The target is a phage protein from Bacillota, or possibly one domain of it. Its site is a largely helical, hydrophobic surface with several charged residues.

Target sequence: MELTLNIYDHAVITKVYKAETYEIKFGTIEDLLEVLDIEKMNDEMELAKMVLQILPKVKPFLKDVFPGLTDEELRNTRIKEMVQVFIELFKYSVDEIKSIGTGEKN

The starting binder is a 74-residue, two-helix minibinder: LSPRARIAIPLATFIALAARALLIILAEQIREKAEKAGEEEREEVREDIREYRRMERELSDTPREFVRVVRALQ

Structure prediction before any mutation:
């Protein structure tokens, strides 16, 4: 997996972050377990509640994925491109979970 | 559940939710742009809507697959 995040000044890309892997702190995972319910992901109202609960954790997570990323640089990203970054992360994470279950590791 | 799955499942759930939050923000950004659009901006707005719908489909189909995969592990 290779993720790319572009930093802009107006219409010009001034910096590009790339990431192939990431590590998440154990305490963050514990906090997520308390508020996340995978069975509720298809319920729009419950999804909205969970979104509000995880929103403060999005910025710290991005700084773990892209070391050196600053708050000022985050203000200079494009939302459409950020959505794509998270879609790619999600696809990769589902594939990793599938590999645990399918025995591809044999 | 294996130790990898105990970490990977909550992380994947968080990533999906973060993507949904960003998609909501993107939808509002597109809606505001569409309200202000003149003739010159209309094609750009149509392209934005098409891309938004592609992302929406990915975030609808993939979570359904994700839930199915998680249930199979249990």
């Amino acid at each position: 997996m290779e993720l790319t995040l572009n930093i802009y000044d107006h219409a010009v890309i001034t910096k590009v972050y790339k990431a192939e892997t990431y590590e998440i702190k154990f305490g963050t995972i514990e906090d997520l377990l308390e508020v996340l319910d995978i069975e509720k992901m298809n319920d729009e109202m419950e999804l909205a509640k969970m979104v509000l609960q995880i929103l403060p954790k999005v910025k710290p997570f991005l700084k773990d994925v892209f070391p050196g990323l600053t708050d000022e640089e985050l203000r200079n990203t494009r939302i459409k491109e950020m959505v794509q970054v998270f879609i790619e992360l999600f696809k990769y994470s589902v594939d990793e979970i599938k590999s645990i279950g399918t025995g591809e590791k044999n | 559940l294996s130790p990898r799955a105990r970490i990977a499942i909550p992380l994947a759930t968080f990533i999906a939710l973060a993507a949904r939050a960003l998609l909501i923000i993107l939808a509002e950004q597109i809606r505001e742009k569409a309200e202000k659009a003149g003739e010159e901006e209309r094609e750009e707005v149509r392209e934005d809507i098409r891309e938004y719908r592609r992302m929406e489909r990915e975030l609808s189909d993939t979570p359904r697959e994700f839930v199915r995969v998680v249930r199979a592990l249990q």

All structures and binding effects here are computed, and none has been tested experimentally. Each candidate is made from, and compared with, the incumbent, the best design so far. Replacements are always in the binder.

## Candidate 1

The combination of p.Ala5Glu, p.Leu17Met and p.Leu59Val is predicted to be deleterious. Met17 and Val59 keep their predecessors' partners, and Glu5 rests more fully against target Ile100. Elsewhere, binder Pro63 leaves target Phe90 and binder Glu65 loses its salt bridge to Lys98, which may explain the decline.

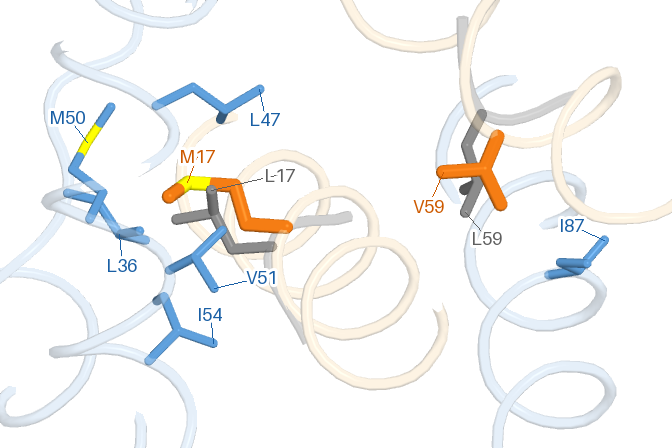
Replacements p.Leu17Met and p.Leu59Val, with old side chains gray, new ones orange, and target residues, including Met50 and Ile87, blue. These views use one predicted model apiece and draw its polar contacts as dashes; the text follows the consensus of the predictions, so the two can differ.

## Candidate 2

With p.Ala8Leu and p.Met55Val, predicted binding is weaker. Leu8 adds target Glu96, but Val55 retains only Ile87, where methionine also reaches Lys80 and Val83. Valine may be too short to cover this patch.

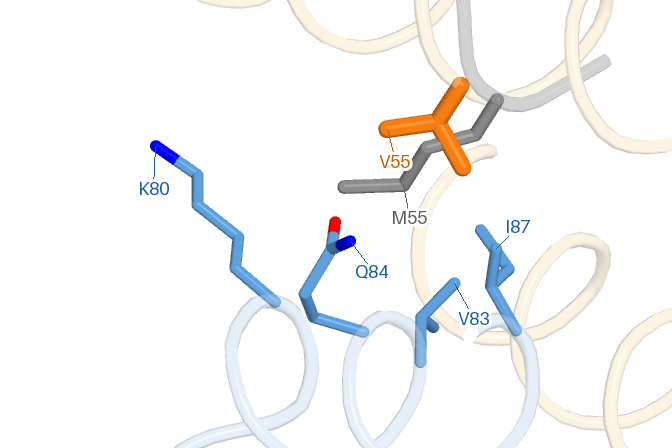
Replacement p.Met55Val beside target Lys80, Val83, Gln84 and Ile87.

## Candidate 3

Together, p.Met55Leu and p.Leu59Phe are predicted to be neutral. Leu55 preserves methionine's contacts and adds target Gln84, while Phe59 adds Phe90. Binder Glu51 loses its salt bridge to Lys80, possibly offsetting these gains. The incumbent stays.

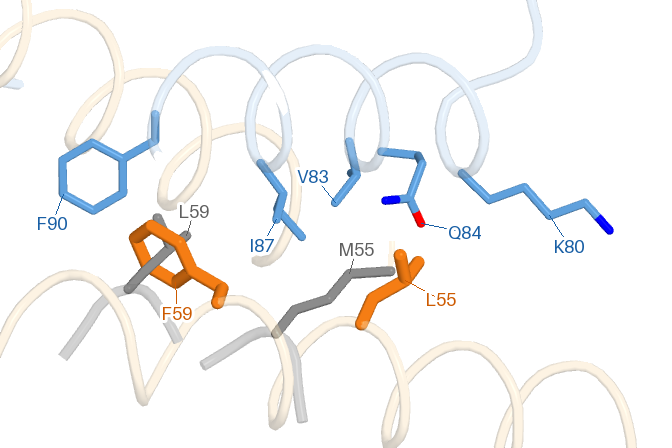
Replacements p.Met55Leu and p.Leu59Phe with target Val83, Gln84, Ile87 and Phe90.

## Candidate 4

After p.Ala18Gly and p.Glu58Tyr, the modelled interaction is about the same. Gly18 only grazes target Phe86, which alanine lies against. Tyr58 exchanges a salt bridge with target Lys91 for packing against it, suggesting that this charge pair is replaceable.

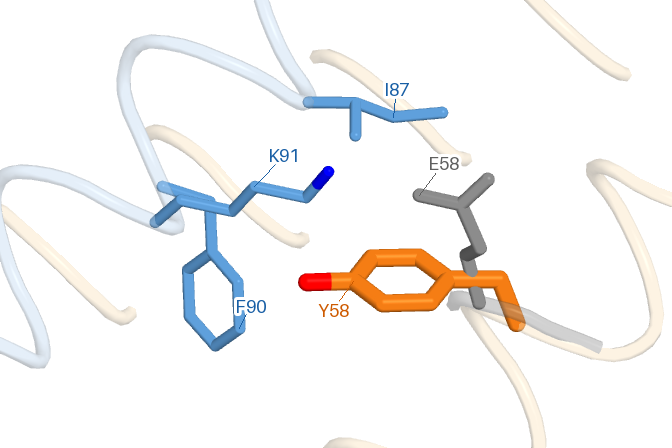
Replacement p.Glu58Tyr near target Ile87, Phe90 and Lys91.

## Candidate 5

The replacements p.Ile7Leu, p.Phe14Glu and p.Leu73Phe are expected to hurt severely. Phe14 sits among target Leu32, Ile54, Lys57, Val58 and Phe61, whereas glutamate keeps only Leu32. A charge in this mostly nonpolar pocket is probably costly, although Leu7 also shifts from target Ile29 to Phe26 and position 73 loses Gly101.

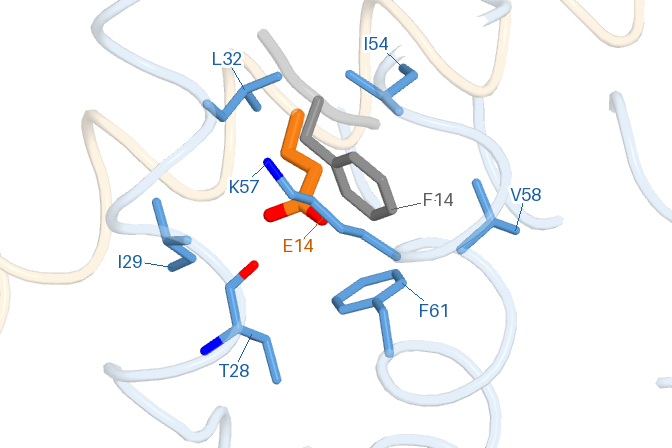
Replacement p.Phe14Glu among target Leu32, Ile54, Val58 and Phe61.

## Candidate 6

With p.Ala8Tyr, p.Pro10Leu and p.Val69Trp, the modelled interaction gets weaker. Tyr8 adds target Glu96, Leu10 adds Ile29 and Leu32, and Trp69 keeps valine's partners. Binder Pro63 and Glu65 lose packing against target Phe90 and Lys98, respectively, so the added bulk may unsettle the second helix.

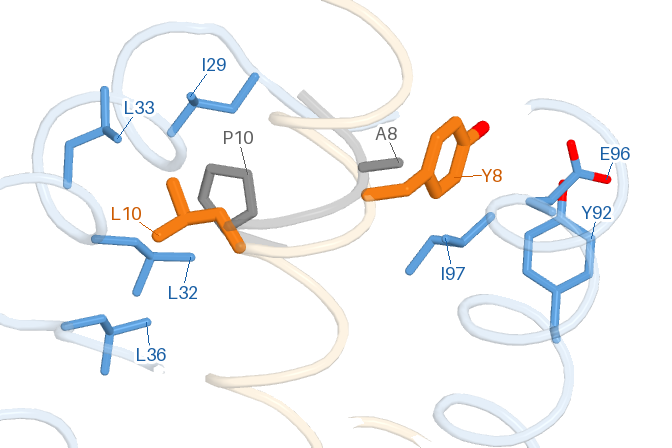
Replacements p.Pro10Leu and p.Ala8Tyr with target Ile29, Leu32, Leu33, Glu96 and Ile97.

## Candidate 7

Combining p.Arg4Met, p.Ile7Trp and p.Glu58Arg makes predicted binding much weaker. Arg58 places a positive charge beside target Lys91, turning attraction into likely repulsion. Met4 also loses target Ile100, while Trp7 adds Leu33. The individual effects cannot be separated.

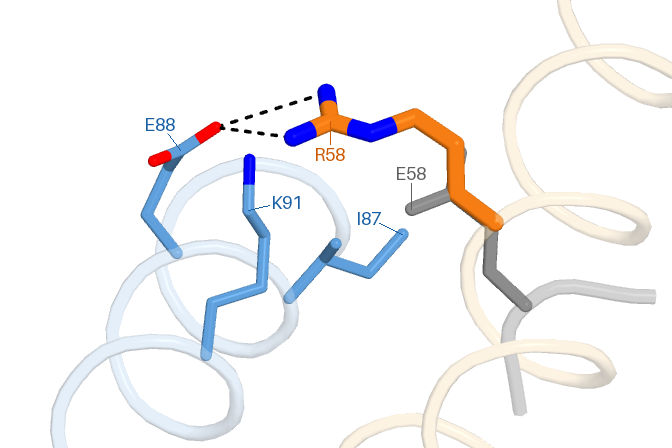
Replacement p.Glu58Arg beside target Ile87, Glu88 and Lys91.

## Candidate 8

The pair p.Ala12Glu and p.Glu51Tyr is predicted to be strongly deleterious. In the incumbent, Ala12 lies against target Phe90 and Glu51 forms a salt bridge with Lys80. The candidate cannot be placed reliably on the target, so its contacts are unknown. Forcing a carboxylate against Phe90 is one plausible cause.

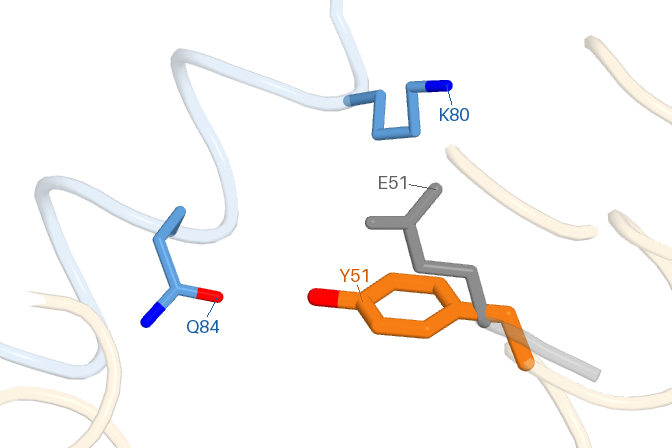
Replacement p.Glu51Tyr, overlaid on the incumbent's pose, with target Lys80 and Gln84.

## Candidate 9

After p.Phe14Gly, p.Ala21Pro and p.Arg54Gln, the modelled interaction gets far weaker. Gly14 vacates the pocket lined by target Ile54, Val58 and Phe61, and Gln54 loses arginine's hydrogen bond to target Gln84. Pro21 meets target Val51, but both proline and glycine tend to destabilize helices, which may add to the cost.

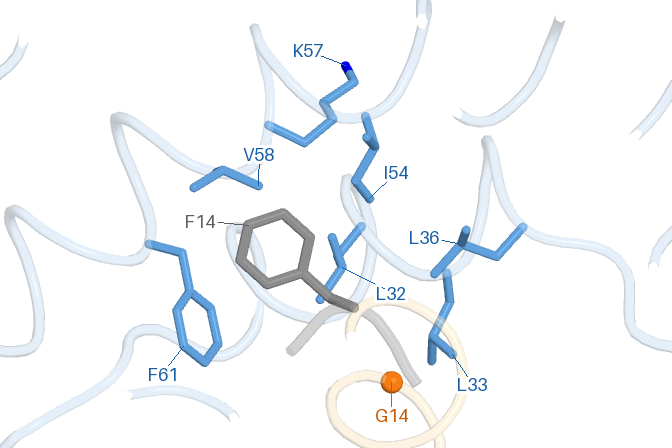
Replacement p.Phe14Gly among target Leu32, Ile54, Val58 and Phe61.

## Candidate 10

The set p.Leu11Ile, p.Met55Leu and p.Pro63Phe is predicted to be beneficial and is carried forward in a new incumbent. Ile11 adds target Ile29 to Tyr22, Leu55 trades Lys80 for Gln84, and Phe63 reaches Met41 as well as Phe90. Broader hydrophobic coverage is a reasonable explanation. Leu55 also appears in neutral candidate 3, which points tentatively to the other two replacements.

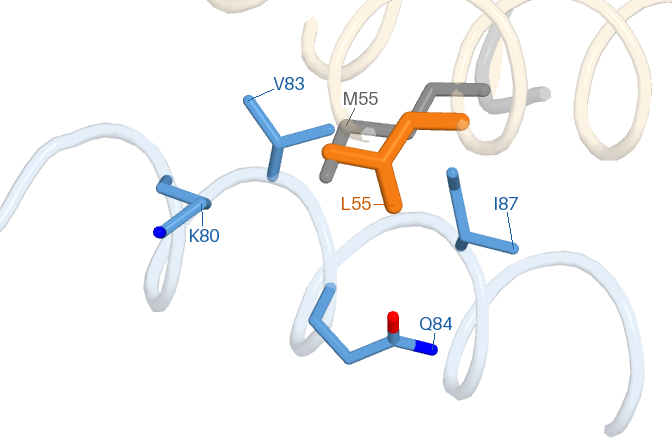
Replacement p.Met55Leu with target Lys80, Val83, Gln84 and Ile87.

## Candidate 11

Adding p.Gln29Val and p.Thr62Tyr leaves predicted binding essentially unchanged. Tyr62 extends to target Val94 while keeping Phe90 and Lys91, and Val29 gives up a marginal contact with Ile79. Neither replacement is retained.

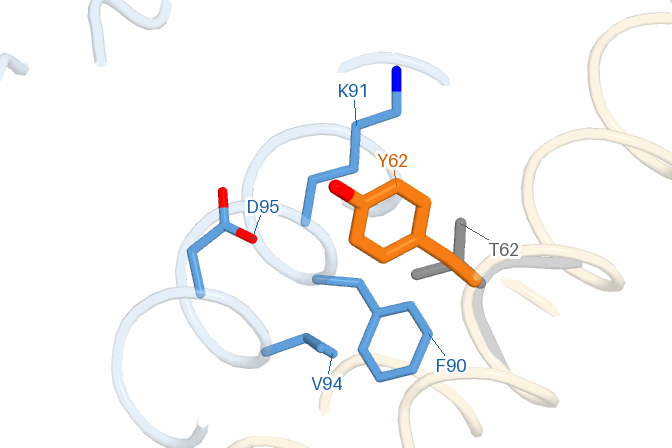
Replacement p.Thr62Tyr near target Phe90, Lys91 and Val94.

## Candidate 12

Together, p.Phe14Glu, p.Leu22Trp and p.Phe63Tyr are expected to hurt. Glu14 holds only Leu32 and Ile54 of the target pocket, and Tyr63 loses Met41. Trp22 spreads beyond target Met82 and Phe86 to Leu55, Val58, Ile79 and Val83, which may partly compensate.

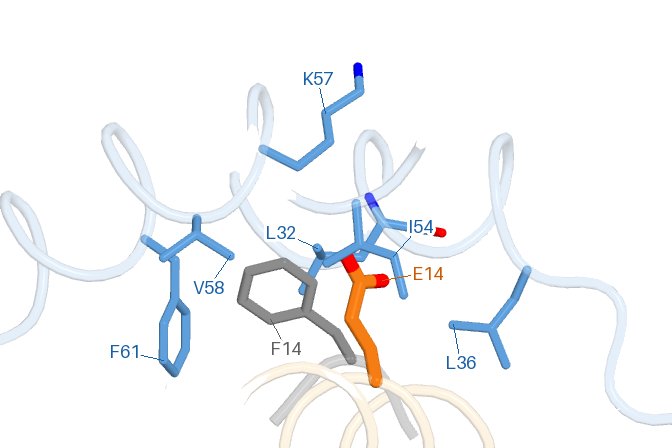
Replacement p.Phe14Glu with target Leu32, Ile54, Lys57 and Phe61.

## Candidate 13

The pair p.Leu17Trp and p.Ala19Val is predicted to be neutral. Trp17 adds target Leu36 and Lys40, and Val19 adds Ile87. However, binder Ile7, Phe14 and Leu59 lose target Ile29, Val58 and Ile87, respectively, so the larger residues seem mainly to redistribute packing.

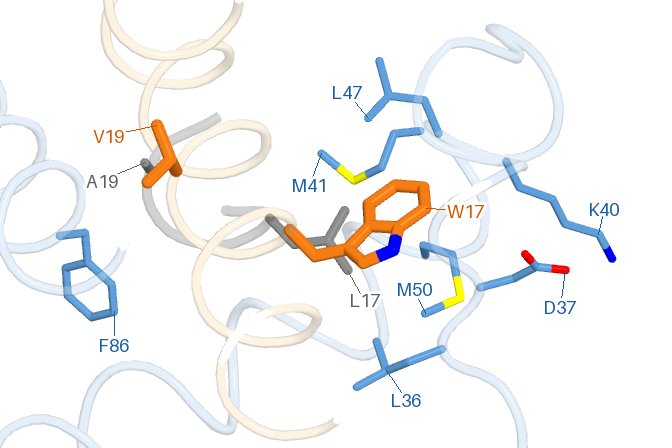
Replacements p.Leu17Trp and p.Ala19Val with target Leu36, Lys40, Met41 and Phe86.

## Candidate 14

With p.Arg68Glu and p.Leu73Tyr, the modelled interaction changes little. Glu68 removes a like-charge approach to target Lys98, and Tyr73 hydrogen-bonds to the backbone of Ile97 and Gly101. Contacts lost by binder Ile7, Thr13 and Leu17 may cancel these gains, and the incumbent stands.

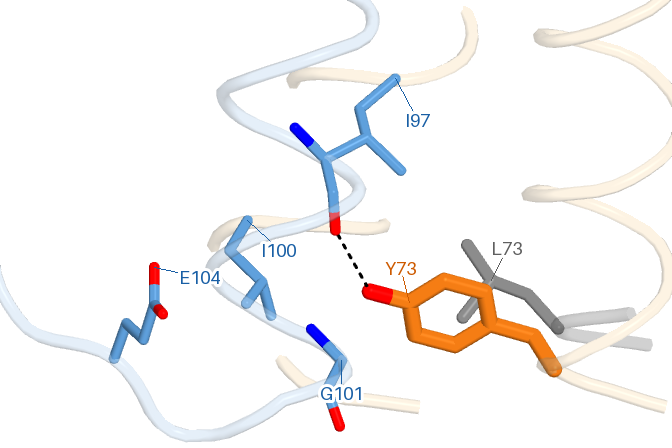
Replacement p.Leu73Tyr beside target Ile97, Ile100, Gly101 and Glu104.

## Candidate 15

With p.Ala5Leu and p.Ile7Arg, predicted binding is much stronger, and this candidate becomes the incumbent. Leu5 covers target Ile97 as well as Ile100. Arg7 leaves target Ile29 to lie along Leu33 and form a salt bridge with Glu30, a setting suited to its aliphatic stem and charged tip. Binder Ser2 also gains a hydrogen bond to target Glu104. Neither replacement is tested alone.

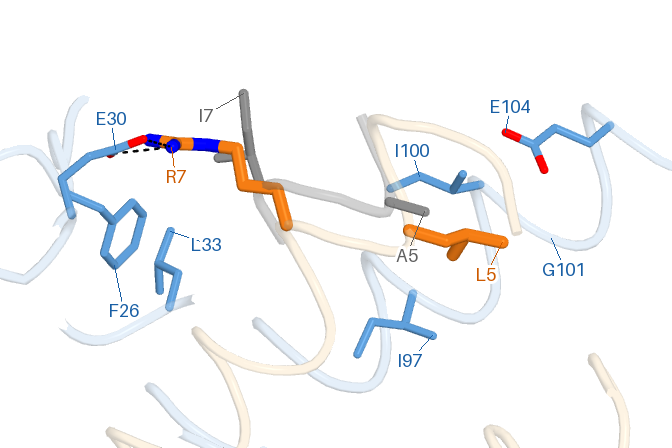
Replacements p.Ala5Leu and p.Ile7Arg with target Glu30, Leu33, Ile97 and Ile100.

## Candidate 16

The combination of p.Arg7Glu and p.Leu22Gln is predicted to be neutral and is not kept. Glu7 loses both target Glu30 and Leu33, while Gln22 adds Ile79 and Val83 to Met82 and Phe86. Either the Arg7 salt bridge contributes little or the new contacts offset its loss.

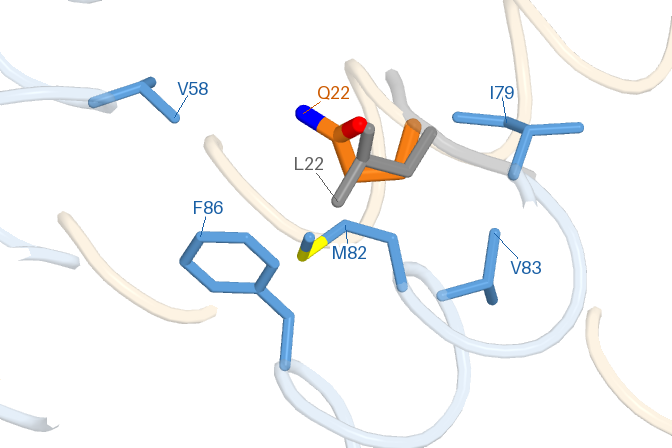
Replacement p.Leu22Gln among target Ile79, Met82, Val83 and Phe86.

## Final design and target preferences

Candidate 15 is the best design overall, with predicted binding far stronger than that of the starting binder. It carries p.Ala5Leu, p.Ile7Arg, p.Leu11Ile, p.Met55Leu and p.Pro63Phe.

Final sequence: LSPRLRRAIPIATFIALAARALLIILAEQIREKAEKAGEEEREEVREDIREYRRLERELSDTFREFVRVVRALQ

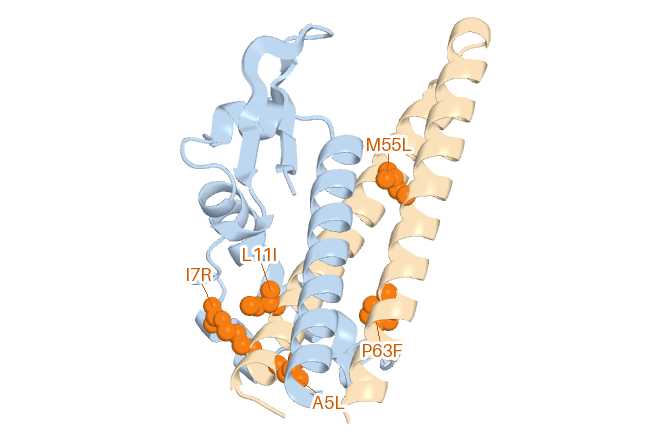
The final complex, with the target pale blue, the binder pale orange, and side chains that differ from the start as orange spheres.

The predictions favor an extended hydrophobic face across both binder helices. On the first, they favor an aromatic residue at position 14, in the pocket formed by target Leu32, Ile54, Val58 and Phe61. Every candidate lacking Phe14 fares worse, although each carries other replacements. Leucine at 5 covers target Ile97 and Ile100, isoleucine at 11 meets Phe26 and Leu33, and small or aliphatic residues at 12, 15, 16 and 19 cover Phe86 and Phe90. On the second helix, the favored design places leucine at 55 against target Val83 and Ile87, and phenylalanines at 63 and 66 around Phe90.

Polar partners border this face: binder Arg7, Arg54, Glu58 and Glu65 pair with target Glu30, Gln84, Lys91 and Lys98, respectively. The salt bridges at 7 and 58 appear dispensable in some combinations.

With the caveat that no replacement is isolated, the predictions argue against acidic residues at 12 or 14, glycine at 14, proline at 21, valine at 55, bulky residues at 8, and a positive charge facing target Lys91. Larger side chains at 17, 59, 62 and 73 add contacts without an evident predicted benefit.